# Nanobody variants against the CxxC motif-containing protein from Alkalibacter

Target, the Alkalibacter CxxC motif-containing protein: MGEIKKYTCVVCPKGCSLLVEKTKDEIIVTGQKCPRGVVYGKTEMTDPRRVITSTVAVAGGKEPITSVKTTAGVPKAQIFDVMSTINSVHLKSPCKRGDVIIKNINGTGADLVVTRSC

Starting nanobody, numbered sequentially along the chain: QVQLVESGGGSVQAGGSLRLSCAASGSLEYIGYMGWFRQAPGKEREGVAALDVFDGTTYYADSVKGRFTVSLDNAKNTVYLQMNSLKPEDTALYYCAAADLLAEPGIDPVDYRYWGQGTQVTVSA

Backbone model:
């Protein structure tokens, strides 16, 4: 009746092997050694997300690139499109760590931010 | 989807204490961390204190260790910052923030998704 999947929990150092069963009425997670595993397992089964880290071009700075990341996980299915948007970014120095480059990138609810001042 | 409302800011003399509160509402099931950040005029926003909402592990900037204590009331979805032995250098706009489950642990502003509007803390010499 229900869909069953296995995941390795990556939200803590223990790396628990999770067994996640989805039925029409509920999602049941087992194998976790902490409550974070339950939340992680449910999310992976229903709406898997990934934080993206990358680099972007910088004009006028000491270095021609700087590092960026998303402030939250973006839907896994949208990673390619989000990367395409990130690859189009060109910053001008000065830029500060924490500067928001793109708010709500690709409608994902995550922001793209600078992680190294330039 | 997550709203954070700070309160408790104000003016105090050096050596005094203040307690900040941050009430969280909305879709909180995927929040992994809550914490406090501050920004003084002309400076970058910096992490002050945070906690892991699942296991209670706390993180502090070196400049506030031993003086500030972060805590969480799960029943009220409220995070607190108890600030003791305040110094003029602590003067700043203080923000409450929350990070998703997948965020790196700690007090780095780039890992935090949701932000409050801030509450001013002013410490007179």
């Amino acid at each position: 009746m229900g869909e069953i999947k296995k995941y390795t929990c990556v939200v803590c150092p223990k790396g628990c092997s999770l067994l996640v069963e989805k039925t029409k009425d509920e999602i049941i997670v087992t194998g976790q050694k902490c409550p974070r595993g339950v939340v992680y397992g449910k999310t992976e089964m229903t709406d898997p997300r990934r934080v993206i880290t990358s680099t972007v071009a910088v004009a006028g700075g000491k270095e021609p690139i700087t590092s960026v990341k998303t402030t939250a996980g973006v839907p896994k299915a949208q990673i390619f499109d989000v990367m395409s948007t990130i690859n189009s970014v060109h910053l001008k120095s000065p830029c500060k760590r924490g500067d928001v480059i793109i708010k709500n990138i690709n409608g994902t609810g995550a922001d793209l931010v600078v992680t190294r001042s330039c | 989807q997550v709203q954070l409302v700070e309160s408790g800011g104000g003016s105090v003399q050096a050596g005094g204490s203040l307690r900040l509160s941050c009430a969280a509402s909305g879709s909180l099931e995927y929040i992994g961390y809550m914490g406090w950040f501050r920004q003084a005029p002309g400076k970058e926003r910096e992490g002050v204190a945070a906690l892991d909402v699942f296991d209670g592990t706390t993180y502090y900037a070196d400049s506030v260790k031993g003086r500030f204590t972060v805590s969480l009331d799960n029943a009220k979805n409220t995070v607190y910052l108890q600030m003791n032995s305040l110094k003029p250098e602590d003067t700043a706009l203080y923000y409450c923030a929350a990070a998703d489950l997948l965020a790196e642990p700690g007090i780095d502003p780039v890992d935090y998704r949701y932000w409050g509007q801030g509450t001013q803390v002013t410490v007179s010499a």

The structures and binding effects described here, however plausible, are computed rather than measured.

## 1. Tyr30Phe, Gly32Phe and Asp108Gly

Introducing Tyr30Phe, Gly32Phe and Asp108Gly into the starting nanobody is predicted to be very harmful. In CDR1, Phe30 keeps contact with target Val39 but loses Thr43, while Phe32 settles against target Val11, Arg36 and Val39. In CDR3, Gly108 gives up the salt bridge to target Arg97. That loss may contribute, although contacts also shift elsewhere and no mutation is isolated. The starting nanobody remains the working design.

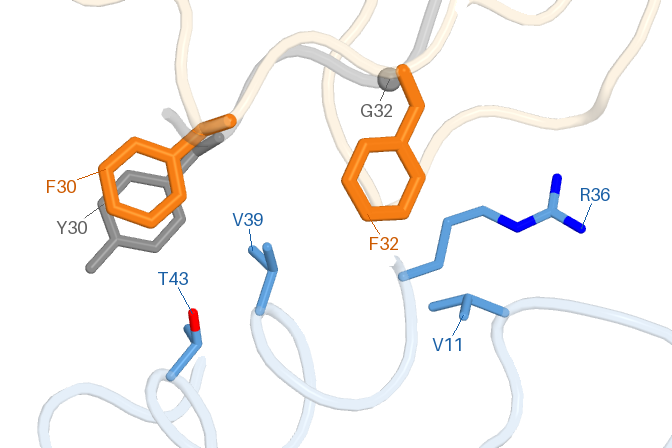
Tyr30Phe and Gly32Phe near target Val11, Arg36, Val39 and Thr43, with old side chains gray, new ones orange and target residues blue. These views use one predicted model apiece and draw its polar contacts as dashes; some don't hold up in repeat predictions, and the text doesn't count them.

## 2. Tyr30Leu and Ile107Leu

With Tyr30Leu and Ile107Leu, predicted binding is weaker. The Tyr30 ring rests on target Val39 and Thr43, which the smaller leucine only grazes. CDR3 position 107 has no persistent target contact with either side chain. Reduced CDR1 packing or an altered CDR3 shape could be responsible, and neither mutation is kept.

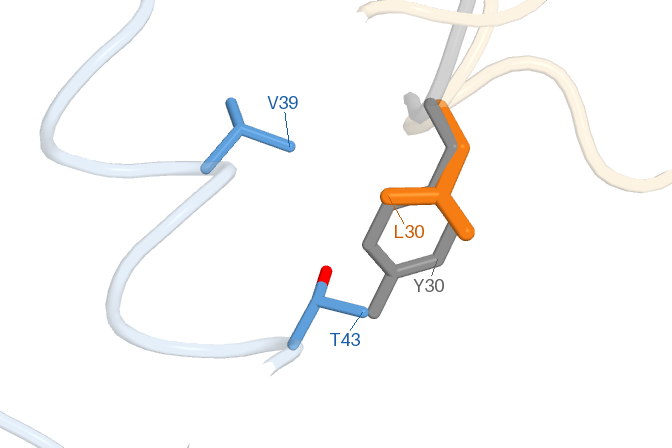
Tyr30Leu beside target Val39 and Thr43.

## 3. Tyr112Ile

The CDR3 mutation Tyr112Ile is predicted to improve binding and enters the working design. Both the aromatic ring and its branched aliphatic replacement make only marginal contact with target Thr71, so the contacts do not explain the gain.

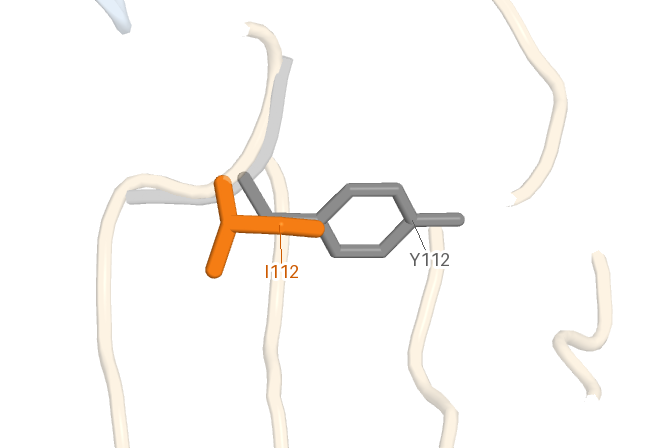
Tyr112Ile, with no target residue near enough to be drawn.

## 4. Phe54Ile

Phe54Ile, in CDR2, is predicted to impair binding and is dropped. Phenylalanine covers Pro35, Arg36 and Val39 on a target helix, whereas isoleucine no longer reaches Val39. Binder Leu102 also loses contact with target Arg49. A broad, flat ring probably spans this helical surface better than a compact branched chain.

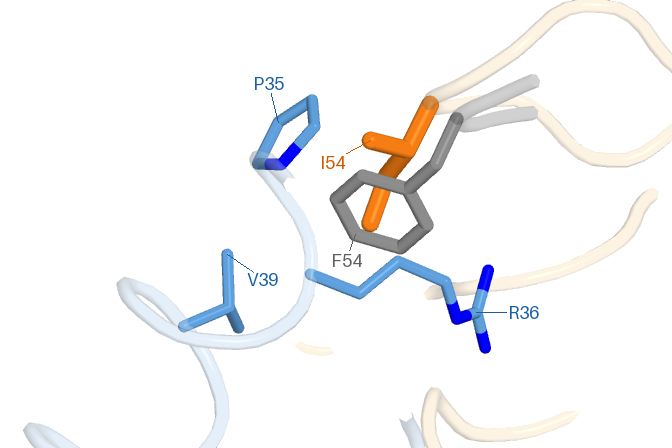
Phe54Ile with target Pro35, Arg36 and Val39.

## 5. Asp108Glu

With Asp108Glu, the modelled interface deteriorates. Both carboxylates form a salt bridge with target Arg97, so no lost contact accounts for the result. The extra methylene of glutamate may make the pairing more strained or more costly to hold in place. Aspartate stays.

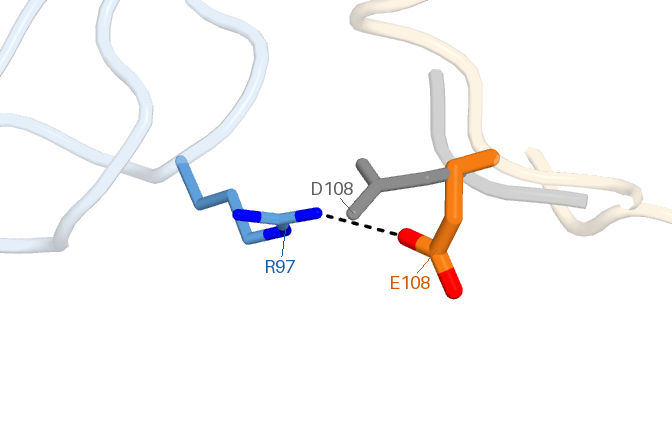
Asp108Glu opposite target Arg97.

## 6. Asp100Glu

Asp100Glu, in CDR3, is predicted to be harmful and is set aside. Either residue lies against target Ala72 and hydrogen-bonds to the Gly73 backbone, but the variant loses the contact between binder Leu102 and target Arg49. Accommodating the longer side chain may displace the neighboring part of the loop.

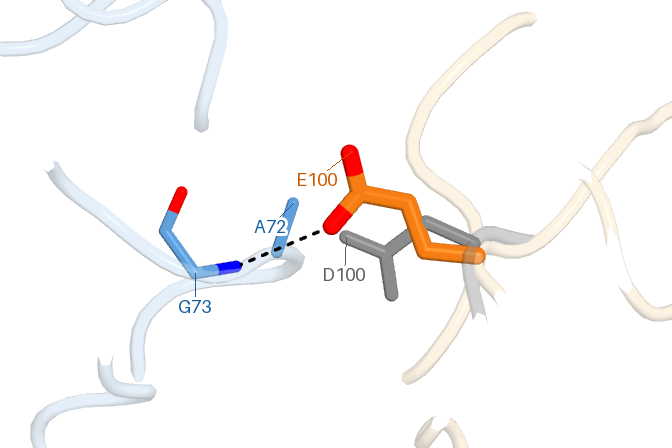
Asp100Glu next to target Ala72 and Gly73.

## 7. Asp108Gln

For Asp108Gln, predicted binding is weaker than for the working design. The neutral amide reduces the salt bridge with target Arg97 to a hydrogen bond, and binder Arg113 loses its hydrogen bond to the target Gly109 backbone. Together with the glutamate variant, this suggests that both the charge and the short reach of aspartate matter. Asp108 is retained.

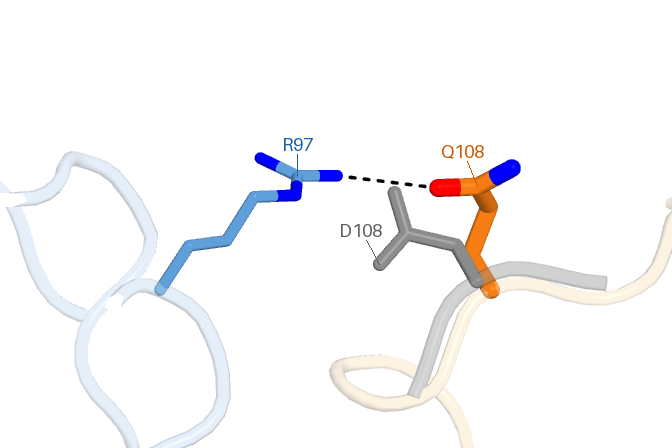
Asp108Gln facing target Arg97.

## 8. Tyr33Arg and Asp100Pro

Together, Tyr33Arg and Asp100Pro are predicted to impair binding severely, and both are discarded. In the working design, CDR1 Tyr33 hydrogen-bonds to target Arg36, and binder Asp100 to the target Gly73 backbone. The variant cannot be placed reliably on the target, so its contacts are unknown. Arginine might repel Arg36, while proline removes a polar side chain and constrains the loop.

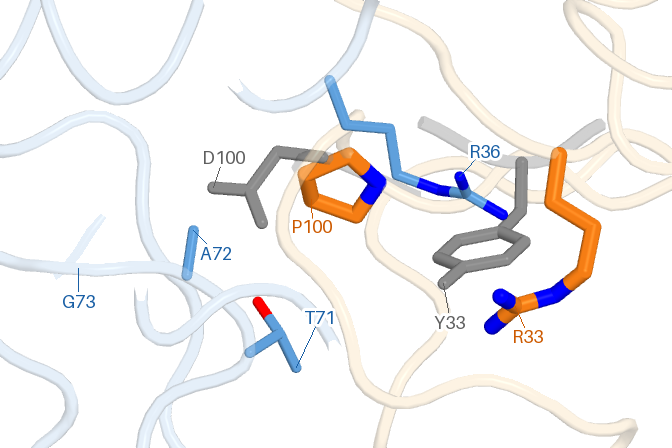
Asp100Pro and Tyr33Arg with target Arg36, Thr71, Ala72 and Gly73.

## 9. Val110Ile and Arg113Gln

With Val110Ile and Arg113Gln in CDR3, the modelled interface improves, and both join the working design. Like valine, Ile110 makes a backbone hydrogen bond to target Lys69 and nestles among Lys69, Arg97, Val113 and Thr115. Gln113 preserves the contact with target Ala72 and the hydrogen bond to the Gly109 backbone, while removing a positive charge near target Arg49. Fuller packing, reduced repulsion or both could underlie the gain.

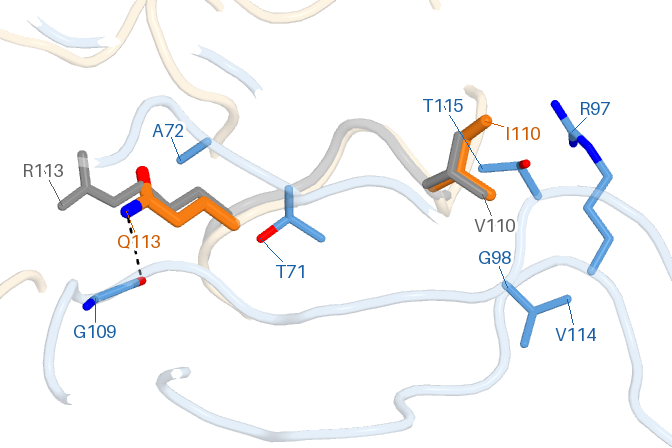
Val110Ile and Arg113Gln among target residues including Ala72, Arg97, Gly109 and Thr115.

## 10. Gly32Asp, Asp52Arg and Asp100Asn

Combining Gly32Asp, Asp52Arg and Asp100Asn makes predicted binding much weaker, and none is kept. No dependable bound arrangement emerges. In the working design, CDR2 Asp52 forms a salt bridge with target Arg36, so reversing its charge plausibly turns attraction into repulsion. The added side chain at binder position 32 and the neutralized one at 100 may also contribute.

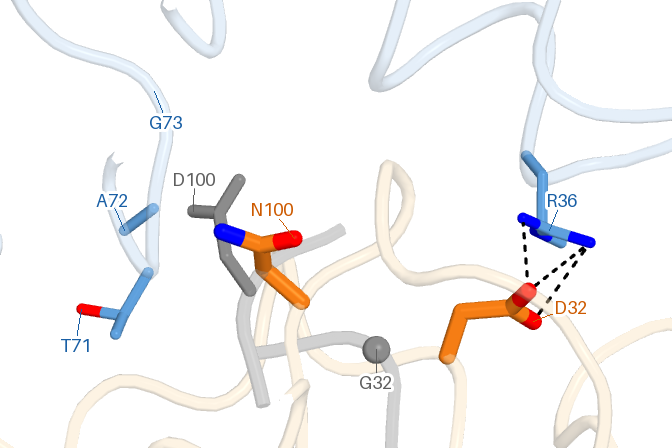
Asp100Asn and Gly32Asp with target Arg36, Thr71, Ala72 and Gly73.

## 11. Glu29Gln and Ile110Met

The pair Glu29Gln and Ile110Met is predicted to be very harmful and is not adopted. CDR1 residue 29 only brushes target Val39 in either form. Met110 keeps the backbone hydrogen bond and the packing against target Lys69, Arg97 and Thr115, but loses Val113. A flexible, unbranched chain may fill this site less well, although an effect of Glu29Gln cannot be excluded.

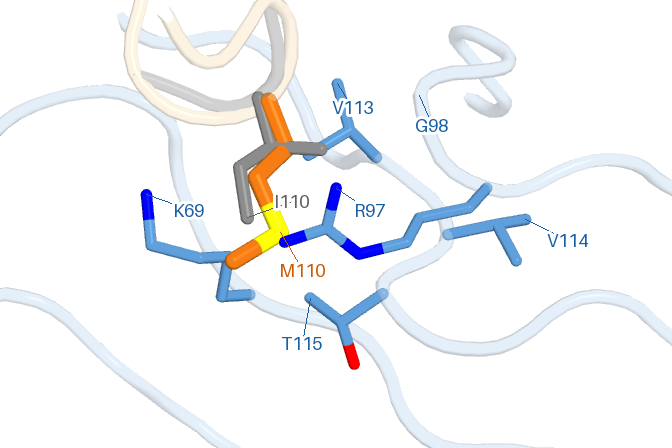
Ile110Met among target residues including Lys69, Arg97, Val113 and Thr115.

## 12. Tyr30Leu, Gly32Ala and Asp111Asn

Combining Tyr30Leu, Gly32Ala and Asp111Asn makes predicted binding stronger, and this variant becomes the working design. Leu30 trades tyrosine's packing against target Thr43 for glancing contacts with Val39, Thr43 and Arg49. Ala32 lacks glycine's faint contact with target Arg36, and CDR3 Asn111 hydrogen-bonds to target Lys69 in place of a salt bridge. These lighter contacts do not explain the improvement. Tyr30Leu also appears in the unfavorable variant 2, a reminder that a joint result cannot be credited to one mutation.

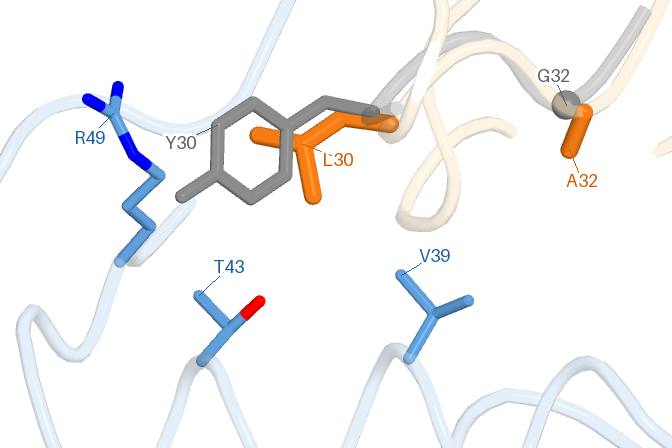
Tyr30Leu and Gly32Ala with target Val39, Thr43 and Arg49.

## 13. Asp55Lys, Asp100Pro and Leu102Gln

With Asp55Lys, Asp100Pro and Leu102Gln, the modelled interface deteriorates sharply. Pro100 still meets target Ala72 but loses the hydrogen bond to Gly73. Gln102 abandons leucine's packing against target Arg49, Arg50 and Val51, and merely skims Val11 and Tyr40. In CDR2, residue 55 shifts its slight contact from target Arg36 to Cys34. The CDR3 losses probably outweigh new contacts between binder Tyr33 and target Arg36. The working design is unchanged.

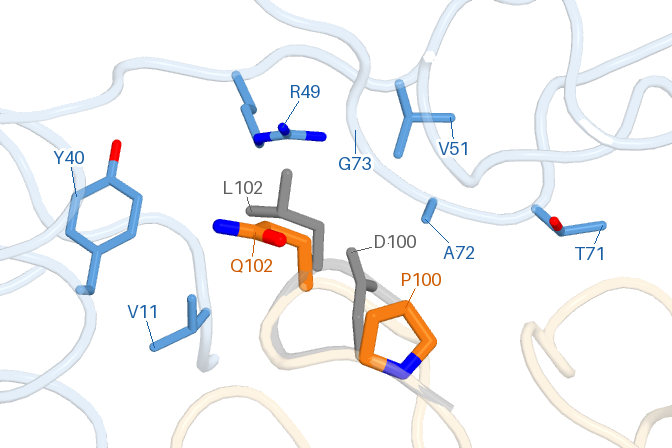
Leu102Gln and Asp100Pro with target residues including Val11, Tyr40, Arg49, Val51, Ala72 and Gly73.

## 14. Leu101Trp

Leu101Trp, in CDR3, is predicted to impair binding greatly, so leucine stays. It fits against a largely nonpolar patch formed by target Val11, Arg36, Val39 and Tyr40, of which tryptophan retains only Tyr40. Binder Gln113 also loses its hydrogen bond to the target Gly109 backbone. The indole appears too bulky to sit where leucine does.

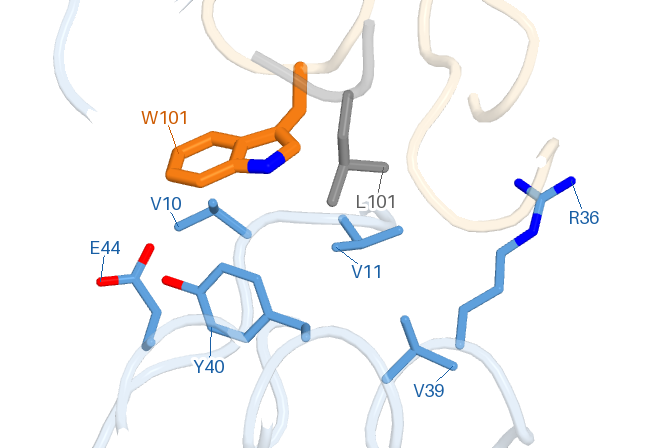
Leu101Trp near target residues including Val11, Arg36, Val39 and Tyr40.

## 15. Ile110Phe

After Ile110Phe, predicted binding is far weaker, and the mutation is discarded. Phenylalanine keeps the backbone hydrogen bond to target Lys69 and the same neighbors, Lys69, Arg97, Val113 and Thr115, so the contacts alone offer no explanation. The site may accept a compact, beta-branched side chain more readily than a rigid ring.

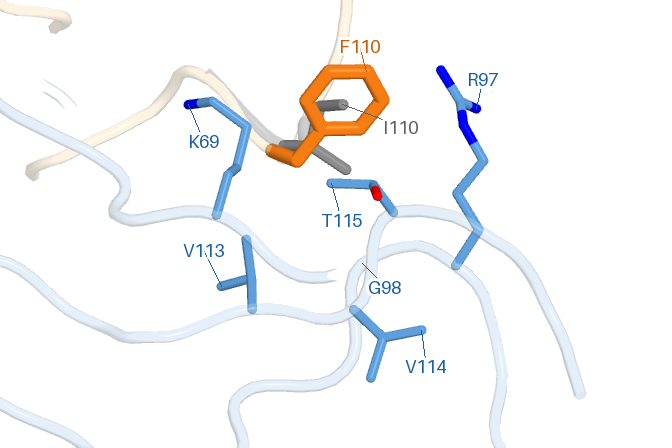
Ile110Phe beside target residues including Lys69, Arg97, Val113 and Thr115.

## 16. Pro109Asn

Pro109Asn, in CDR3, is predicted to be harmless but brings no clear gain. Proline has no lasting target contact, and asparagine only just reaches target Arg97 and Gly98, consistent with a peripheral position. A salt bridge also appears between binder Asp55 and target Arg36, without evident net benefit. The working design keeps proline.

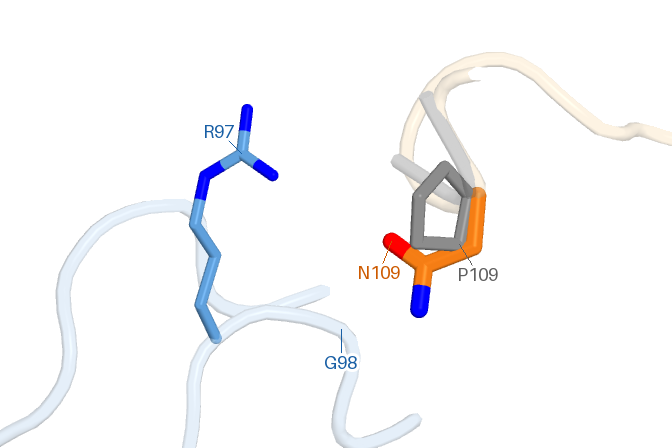
Pro109Asn near target Arg97 and Gly98.

## 17. Leu102Pro and Ile110Leu

Leu102Pro with Ile110Leu is predicted to be very harmful, and neither is carried forward. The modelled complex is too uncertain for new contacts to be assigned. Proline could distort CDR3 and remove the packing against target Arg49, Arg50 and Val51, while leucine changes the branching of the side chain that sits by target Lys69 and Val113. Their effects cannot be separated.

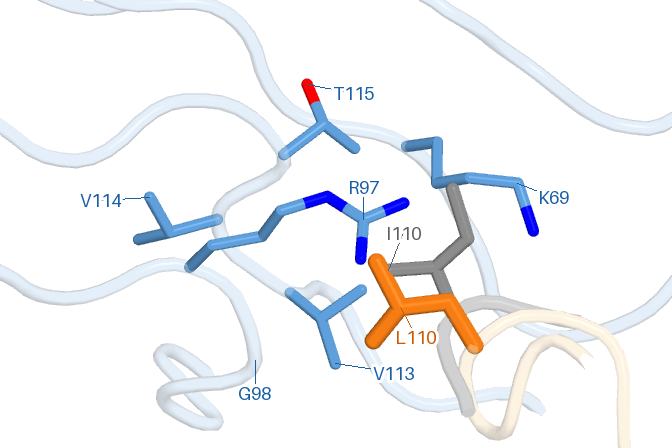
Ile110Leu with target residues including Lys69, Arg97, Val113 and Thr115.

## Final design and target preferences

The best design overall is variant 12, which carries Tyr30Leu, Gly32Ala, Val110Ile, Asp111Asn, Tyr112Ile and Arg113Gln. Its predicted binding is much stronger than that of the starting nanobody, and its interface is modelled with confidence.

Final sequence: QVQLVESGGGSVQAGGSLRLSCAASGSLELIAYMGWFRQAPGKEREGVAALDVFDGTTYYADSVKGRFTVSLDNAKNTVYLQMNSLKPEDTALYYCAAADLLAEPGIDPINIQYWGQGTQVTVSA

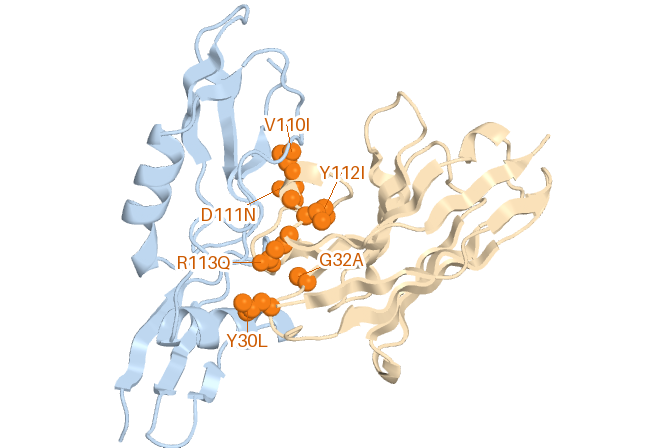
The whole final complex, with the target pale blue, the binder pale orange and side chains that differ from the start shown as orange spheres.

The predictions favor aspartates opposite two target arginines: binder Asp52 at Arg36 and binder Asp108 at Arg97, where neither glutamate nor glutamine does as well. Aspartate is also preferred to glutamate at binder position 100, beside the target Gly73 backbone. Neutral amides at 111 and 113 suffice for hydrogen bonds to target Lys69 and Gly109, though each is tested only alongside other mutations.

For packing, the predictions favor an aromatic ring at binder position 54 over the target helix, leucine at 101 against target Val11, Val39 and Tyr40, and leucine at 102 along target Arg49 to Val51. Position 110, facing target Lys69 and Val113, appears to suit a beta-branched residue such as isoleucine. Isoleucine is also favored over tyrosine at 112, for reasons the contacts do not reveal.

The predictions argue against large aromatics at binder positions 101 and 110. Less directly, because the evidence comes from combined mutations, they also disfavor positive charge near target Arg36, proline at binder positions 100 or 102, glutamine at 102 and methionine at 110.